# Substitutions in a minibinder against a Bifidobacteriaceae Fido domain-containing protein

Target sequence: MRQYDALVWNEEQIIAFAEIVCSIQREIVDTSQGLATVKQEVQGSVENVLYSSFAIIFDEYPADRNNYTDIFDQIADFATHLAKDHIFPDANKRTTVLTCVALLRNNGIILDIEDSANPFDNALYKWIQNIVEGKIERASLAEQLRSHAHLLSNEVNY

Starting binder sequence: SKLEREIAEARKEVAETEAEAERLRRKVDAGGATHSQRGDFNVAAGPYLVAVLVLMRLLRKKAQ

Computed backbone of the complex, before any changes:
């Protein structure tokens, strides 16, 4: 399996990762808004987005079905749907930002973008906002991710 | 204090989840990992991010 190959997940992994996405959203949103009790329905919607991007469907791998050339195409497609589908009552774009960063880092990839005091005032958030507004398409987001990506390096100077 | 204990537990959780994520990442980076093994790593590394978000929230609360 190549470093940048698209991911393939089973149903159990999709369910578990959907719980992680929902947990990220909860930590972003102020607990004063957290009185909502319909978390199960929200997780099902997250599972559906993950399924479309990461699962084998009718014996077709996600990369073949969705024309992913690499993980960046896949994450850009996933981010597009997570940000645009209004799954959460709030923080859809911010949840997408943190989820994308985490998923890339989980695969040894760090985005080289400038940090700010506001963790959602950065280039990635603006790219996701542009996707939501229809100003750029999935392929442009994938190229932005790809061009800012660096492999996590353990250069050892012993 | 209760807040200091919560911060200590959150730091422990970050350290534990980071160590597990790093172990799994190294297996994948070594090559030969199946899709299923890589997926297991991706899911298991997710708790690290959540633990970091929790710690950051608690530290912000302490600093107020």
């Amino acid at each position: 399996m190549r470093q940048y190959d698209a991911l393939v997940w089973n149903e159990e992994q999709i369910i578990a990762f959907a719980e992680i996405v929902c947990s990220i959203q909860r930590e972003i949103v102020d607990t004063s808004q957290g009185l909502a009790t319909v978390k199960q329905e929200v997780q099902g919607s997250v599972e559906n987005v993950l399924y479309s991007s990461f699962a084998i469907i009718f014996d077709e791998y996600p990369a073949d079905r969705n024309n992913y050339t690499d993980i960046f195409d896949q994450i850009a497609d996933f981010a597009t749907h997570l940000a645009k589908d209004h799954i959460f009552p709030d923080a859809n774009k911010r949840t997408t930002v943190l989820t994308c960063v985490a998923l890339l880092r989980n695969n040894g990839i760090i985005l080289d973008i400038e940090d700010s005091a506001n963790p959602f005032d950065n280039a990635l958030y603006k790219w996701i906002q542009n996707i939501v507004e229809g100003k750029i398409e999935r392929a442009s987001l994938a190229e932005q991710l790809r061009s800012h990506a660096h492999l996590l390096s353990n250069e050892v100077n012993y | 204090s209760k807040l200091e204990r919560e911060i200590a537990e959150a730091r422990k959780e970050v350290a534990e989840t980071e160590a597990e994520a790093e172990r799994l990442r190294r297996k994948v980076d070594a090559g030969g990992a199946t899709h299923s093994q890589r997926g297991d790593f991706n899911v298991a590394a997710g708790p690290y991010l959540v633990a970091v978000l929790v710690l950051m929230r608690l530290l912000r609360k302490k600093a107020q």

The site on this Fido domain-containing protein combined a largely nonpolar helical surface (A16, I20, I24, L98) with polar residues (Q13, S23, E27, N106, N107) and loop residues V8 and W9. The 64-residue binder addressed it through its second helix.

All structures and binding outcomes were computed, and none was measured. Each candidate was made from the incumbent, the best design so far, and compared with it.

## 1. R57->P

Replacing binder R57 with proline made predicted affinity fall sharply. The arginine had formed a salt bridge with target E27, and the candidate could not be docked reliably. Proline lacks both the charge and the backbone NH that sustains a helix, so either loss could have been responsible.

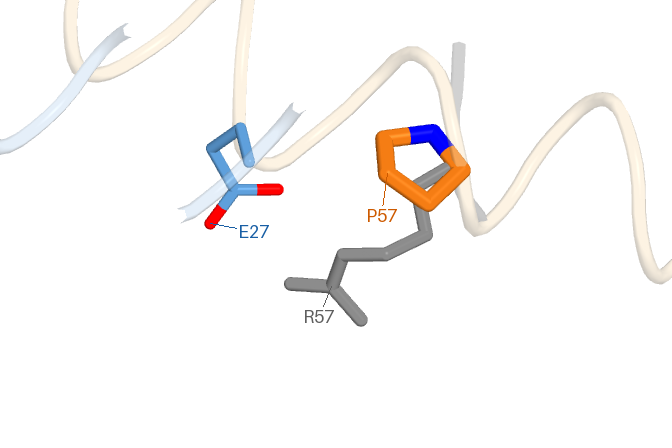
R57->P near target E27, overlaid on the earlier pose, with the old side chain gray, the new one orange and the target blue. Each close-up shows one of several predicted models, with close polar atoms joined by dashes; a bond that most other predictions lack is treated as absent in the text.

## 2. D29->S

The D29->S candidate underperformed badly in silico. Binder D29, in the first helix, had made no persistent contact with the target, yet serine left the binding mode uncertain. The contacts offered no explanation.

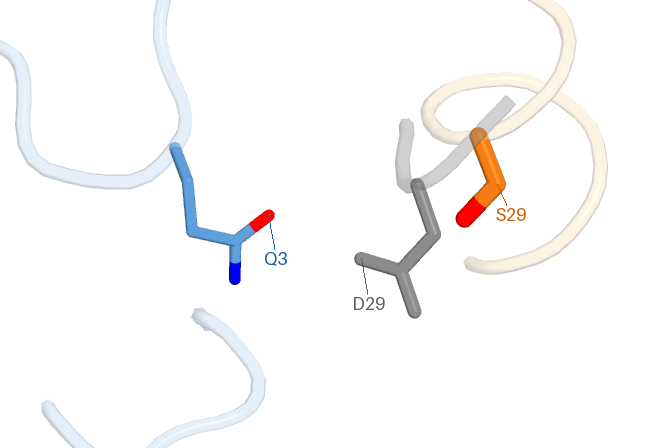
D29->S with target Q3, overlaid on the earlier pose.

## 3. R38->V and G46->R

With R38->V and G46->R, predicted affinity dropped steeply. Binder R38 had rested on target M1 and hydrogen-bonded to N107 and the backbone of R2 and Q3, bonds a valine side chain cannot make. Binder G46 had grazed target I20 and N106, where arginine may have lacked room. No dependable complex emerged to distinguish these possibilities.

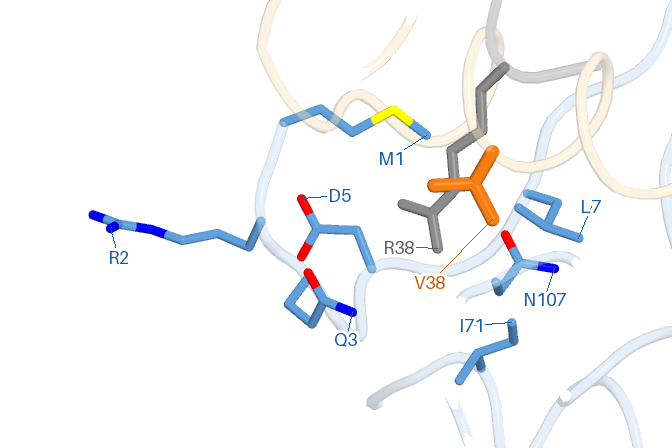
R38->V with target M1, R2, Q3 and N107, overlaid on the earlier pose.

## 4. L53->V and V54->K

The pair L53->V and V54->K outperformed the starting design in silico and became the incumbent. The shorter V53 kept leucine's contacts with target I24, E27 and L98. K54 lay against target E27, as valine had, but brought a complementary charge, although no salt bridge appeared.

Elsewhere, binder M56 reached target P119 and binder R57 hydrogen-bonded to the E27 backbone, while binder L49 lost target I24. The helix may have settled differently, but neither substitution could be credited alone.

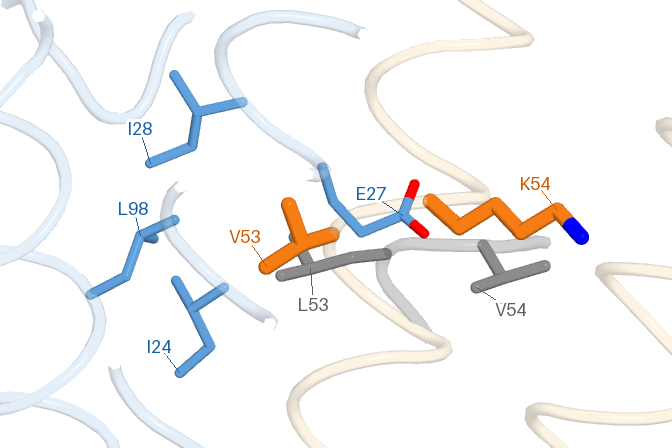
L53->V and V54->K beside target I24, E27, I28 and L98.

## 5. R38->K and Y48->E

Predicted affinity rose with R38->K and Y48->E, and both were carried forward. Binder K38 gave up arginine's contact with target M1 and its hydrogen bond to N107, only brushing Q3 and N107. Binder E48, like the tyrosine, scarcely reached target R105, though its charge was complementary. Binder L49 regained target I24, which may have helped; the substituted residues' own contacts did not explain the gain.

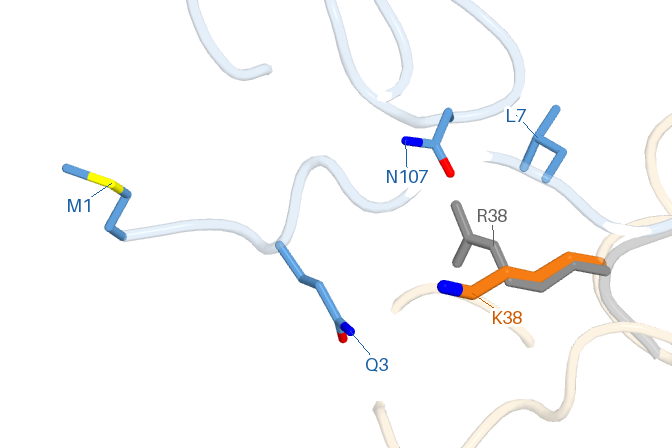
R38->K with target M1, Q3, L7 and N107.

## 6. E48->K and V53->L

Combining E48->K with V53->L produced a large fall in predicted affinity. Binder K48 made no lasting contact, and its charge may have been unwelcome near target R105. Binder L53 added target I24 to valine's contacts with E27 and L98. However, binder L49 lost target A102, and binder R57 lost its bond to the E27 backbone. The larger residue may have gained contact at its neighbors' expense.

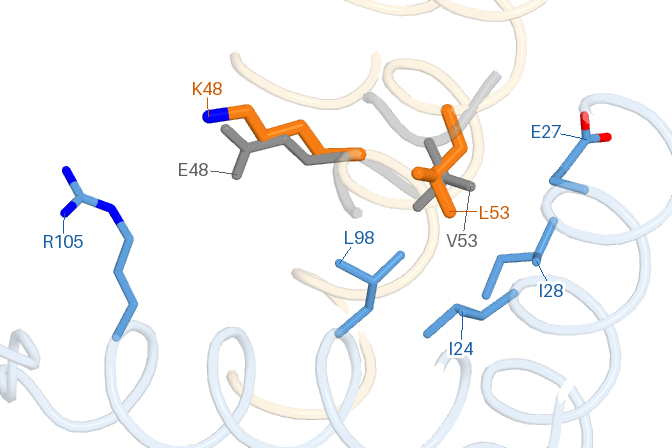
V53->L and E48->K with target I24, E27, L98 and R105.

## 7. E48->Y

Restoring tyrosine through E48->Y left predicted affinity essentially unchanged, and the incumbent kept E48. The binder's faint contact with target R105 disappeared, apparently at little cost. Because this candidate retained K38, it suggested that R38->K accounted for most of the gain in candidate 5.

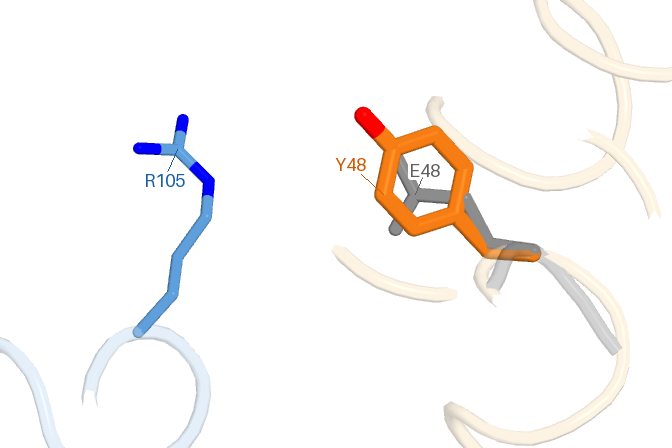
E48->Y near target R105.

## 8. H35->F and D40->K

The candidate carrying H35->F and D40->K fell far behind the incumbent in silico. Binder H35 had leaned on target V8, and binder D40 had hydrogen-bonded to target Q13. Phenylalanine removed histidine's polarity, while lysine replaced a short acceptor with a long, positive donor. Either could have disturbed this end of the interface, and the modelled placement became unreliable.

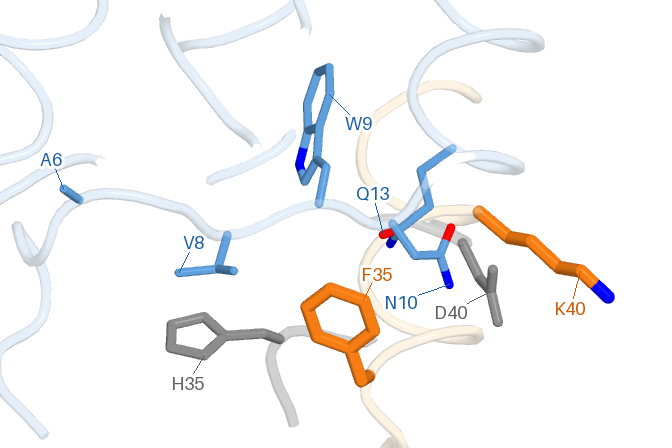
H35->F and D40->K with target V8, W9 and Q13.

## 9. G39->P and R60->M

A steep decline in predicted affinity followed G39->P and R60->M. Binder G39 had lightly touched target W9 and Q13, and binder R60 had skimmed target P119 and F120. Methionine might suit those nonpolar partners, but no credible complex was found. Proline may have distorted the helix between binder S36 and D40, both bonded to target Q13.

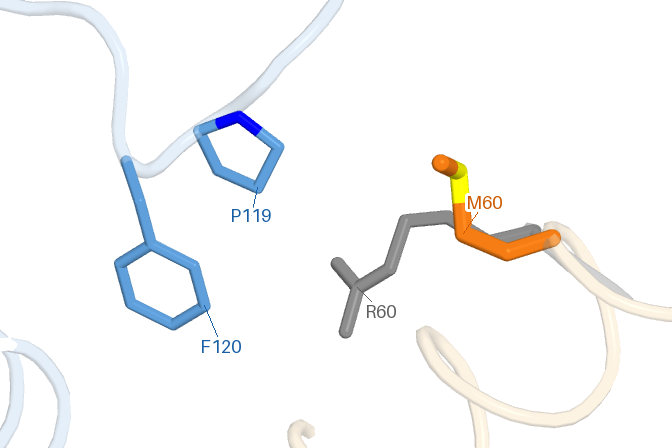
R60->M near target P119 and F120, overlaid on the earlier pose.

## 10. E48->N and L49->V

Together, E48->N and L49->V underperformed by a wide margin in silico, with no well-defined binding mode. Binder L49 had spanned target I24 and A102, a reach the shorter valine might not match. This seemed the likelier cause, since E48 hardly met target R105 and had tolerated tyrosine, although asparagine was not tested alone.

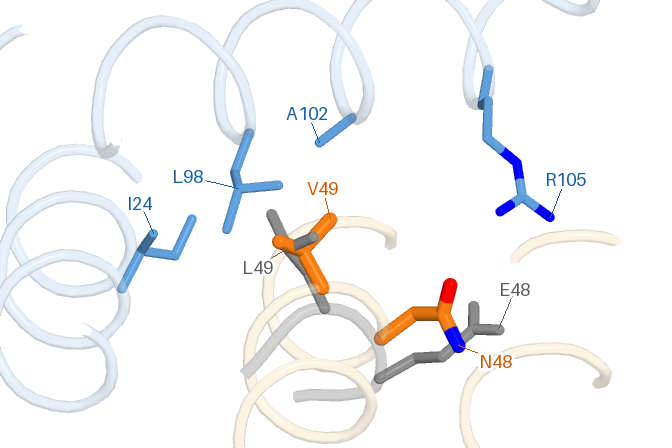
L49->V and E48->N with target I24, L98, A102 and R105.

## 11. V53->L and K54->V

Predicted affinity fell heavily when V53->L and K54->V reversed candidate 4. Binder V53 had contacted target E27 and L98, and binder K54 had rested against E27. The reversal added bulk and removed a positive charge beside that glutamate, leaving the complex uncertain. The result supported V53 and K54 as a pair without separating their contributions.

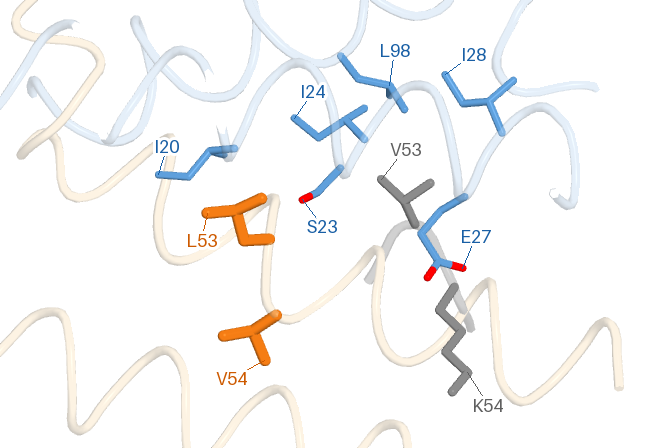
V53->L and K54->V with target I24, E27 and L98, overlaid on the earlier pose.

## 12. H35->W and R60->Y

Introducing H35->W and R60->Y lowered predicted affinity greatly. Binder W35 kept histidine's contact with target V8 and added W9, while binder Y60 lost arginine's marginal contact with target P119 and F120. These changes did not readily explain so large a decline, but extra aromatic contact was evidently no guarantee of improvement.

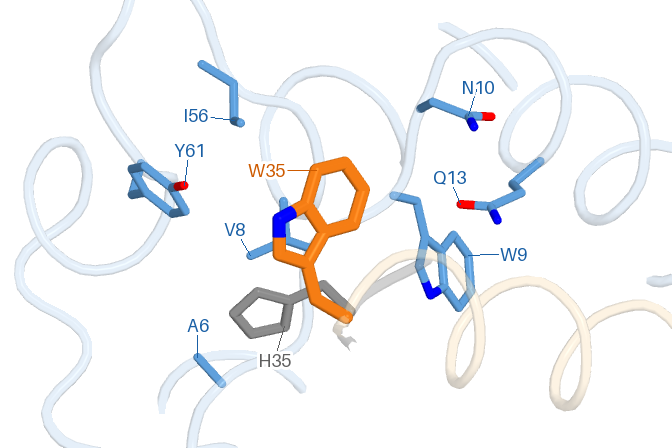
H35->W with target V8, W9, N10 and Q13.

## 13. H35->V and D40->T

The H35->V and D40->T candidate substantially underperformed in silico and could not be placed with confidence. Both new residues are β-branched and less favorable in helices. Valine may also have covered target V8 less well than histidine, and threonine may have missed aspartate's hydrogen bond to target Q13.

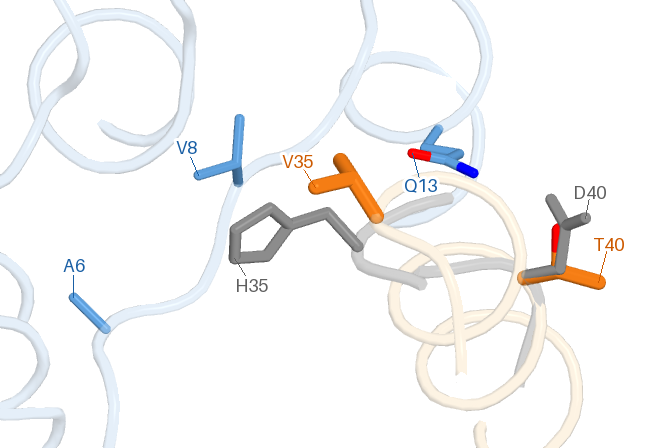
H35->V and D40->T with target A6, V8 and Q13.

## 14. G39->N and K54->S

With G39->N and K54->S, computed affinity was far lower and the docking inconclusive. Asparagine added bulk where binder G39 had passed close to target W9 and Q13. Serine removed the long, charged binder side chain lying against target E27. Crowding, lost contact or both could have contributed.

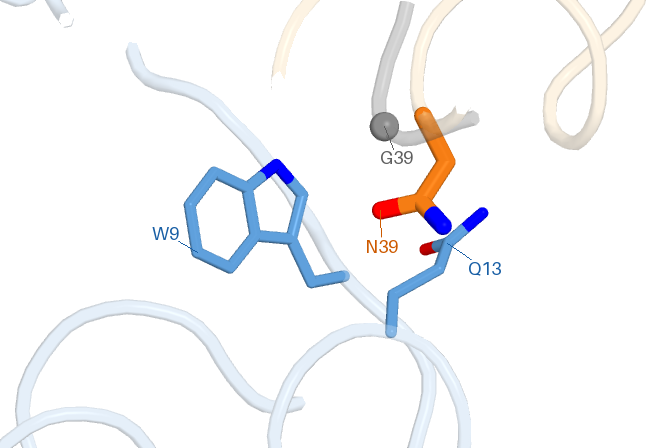
G39->N near target W9 and Q13, overlaid on the earlier pose.

## 15. A45->G and V50->A

Trimming two side chains through A45->G and V50->A sent predicted affinity sharply down. Binder A45 had only grazed target N106, whereas binder V50 had sat against target S23. Glycine may have loosened the helix and alanine reduced the buried surface, though no reliable structure was available to check this.

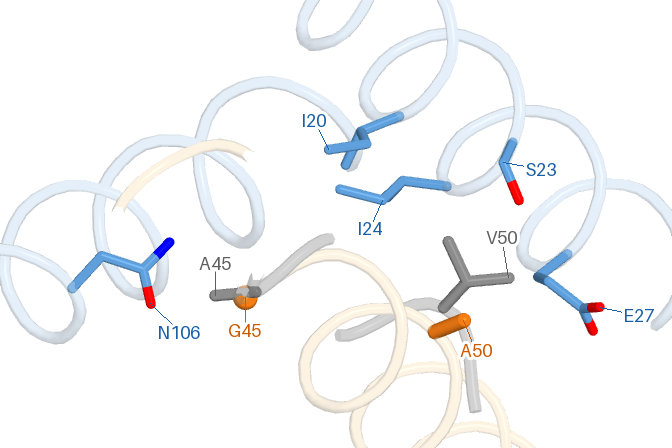
V50->A and A45->G with target I20, S23 and N106.

## 16. D40->E and K54->Q

The substitutions D40->E and K54->Q underperformed severely in silico, yielding no trustworthy complex. Glutamate kept the charge of binder D40 but was longer, possibly misaligning the hydrogen bond to target Q13. Glutamine kept much of the length of binder K54 but lacked its charge beside target E27. Their effects could not be separated.

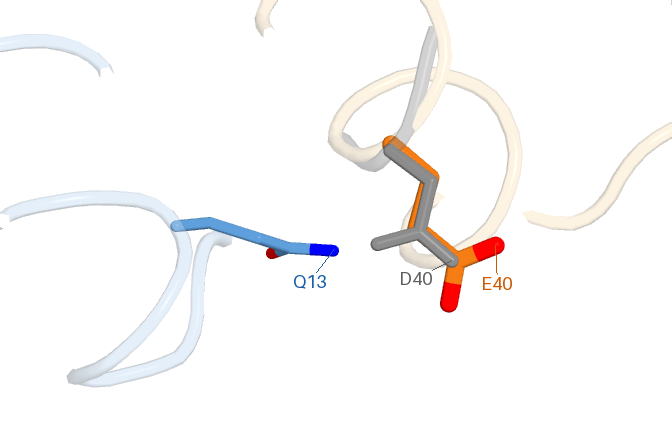
D40->E beside target Q13.

## 17. P47->I

Replacing binder P47 with isoleucine raised predicted affinity greatly, and the candidate became the incumbent. Proline had made no sustained target contact, whereas I47 nestled against target I20, which binder V50 now also reached. Covering this hydrophobic residue, and perhaps regularizing the helix by removing proline, plausibly explained the gain. It came despite the loss of binder N42's hydrogen bond to target N106 and the contacts of binder L49 and V53 with target A102 and L98, respectively.

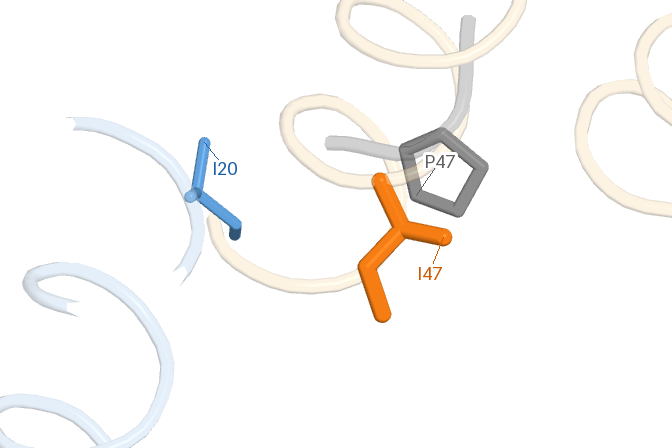
P47->I beside target I20.

## The resulting design

Candidate 17 was the best overall, carrying R38->K, P47->I, Y48->E, L53->V and V54->K. It far outperformed the starting design in silico, and its interface was predicted with confidence.

Final binder sequence: SKLEREIAEARKEVAETEAEAERLRRKVDAGGATHSQKGDFNVAAGIELVAVVKLMRLLRKKAQ

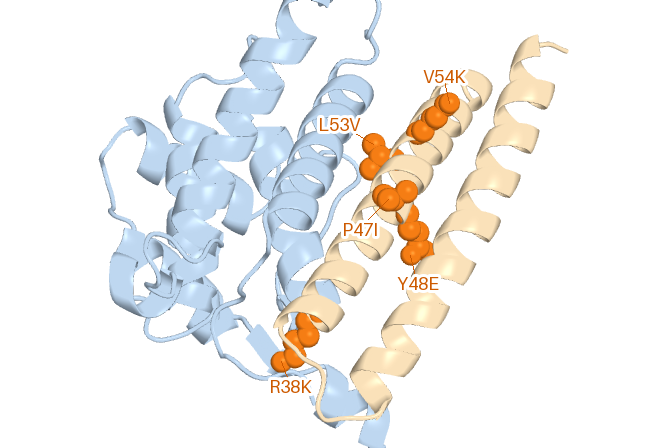
The final complex, with the target pale blue, the binder pale orange and side chains differing from the start as orange spheres.

## What the target wants from a binder

The predictions favored aliphatic side chains along the middle of the site: binder V43 on target Q13 and A16, I47 on I20, L49 on I24, and V50 on I20 and S23. Isoleucine at 47 was the clearest single improvement.

Around target E27, they favored compact V53 paired with positive K54, with R57 forming salt bridges to target E27 and D30. At the other end, the favored design used polar contacts, with binder D40 and the S36 backbone bonded to target Q13, and binder N42 bonded to N107 while resting on W9. Binder H35 covered target V8, and F41 lay against N106. Lysine appeared preferable to arginine at binder position 38, while 48 accepted glutamate or tyrosine.

The predictions argued against proline at binder positions 47 and 57, and against serine at 29 despite its lack of an evident interface role. They also disfavored candidates that replaced H35, G39, D40, K54 or R60, shortened L49 or V50, or enlarged G46 or V53, although these warnings all rested on paired substitutions.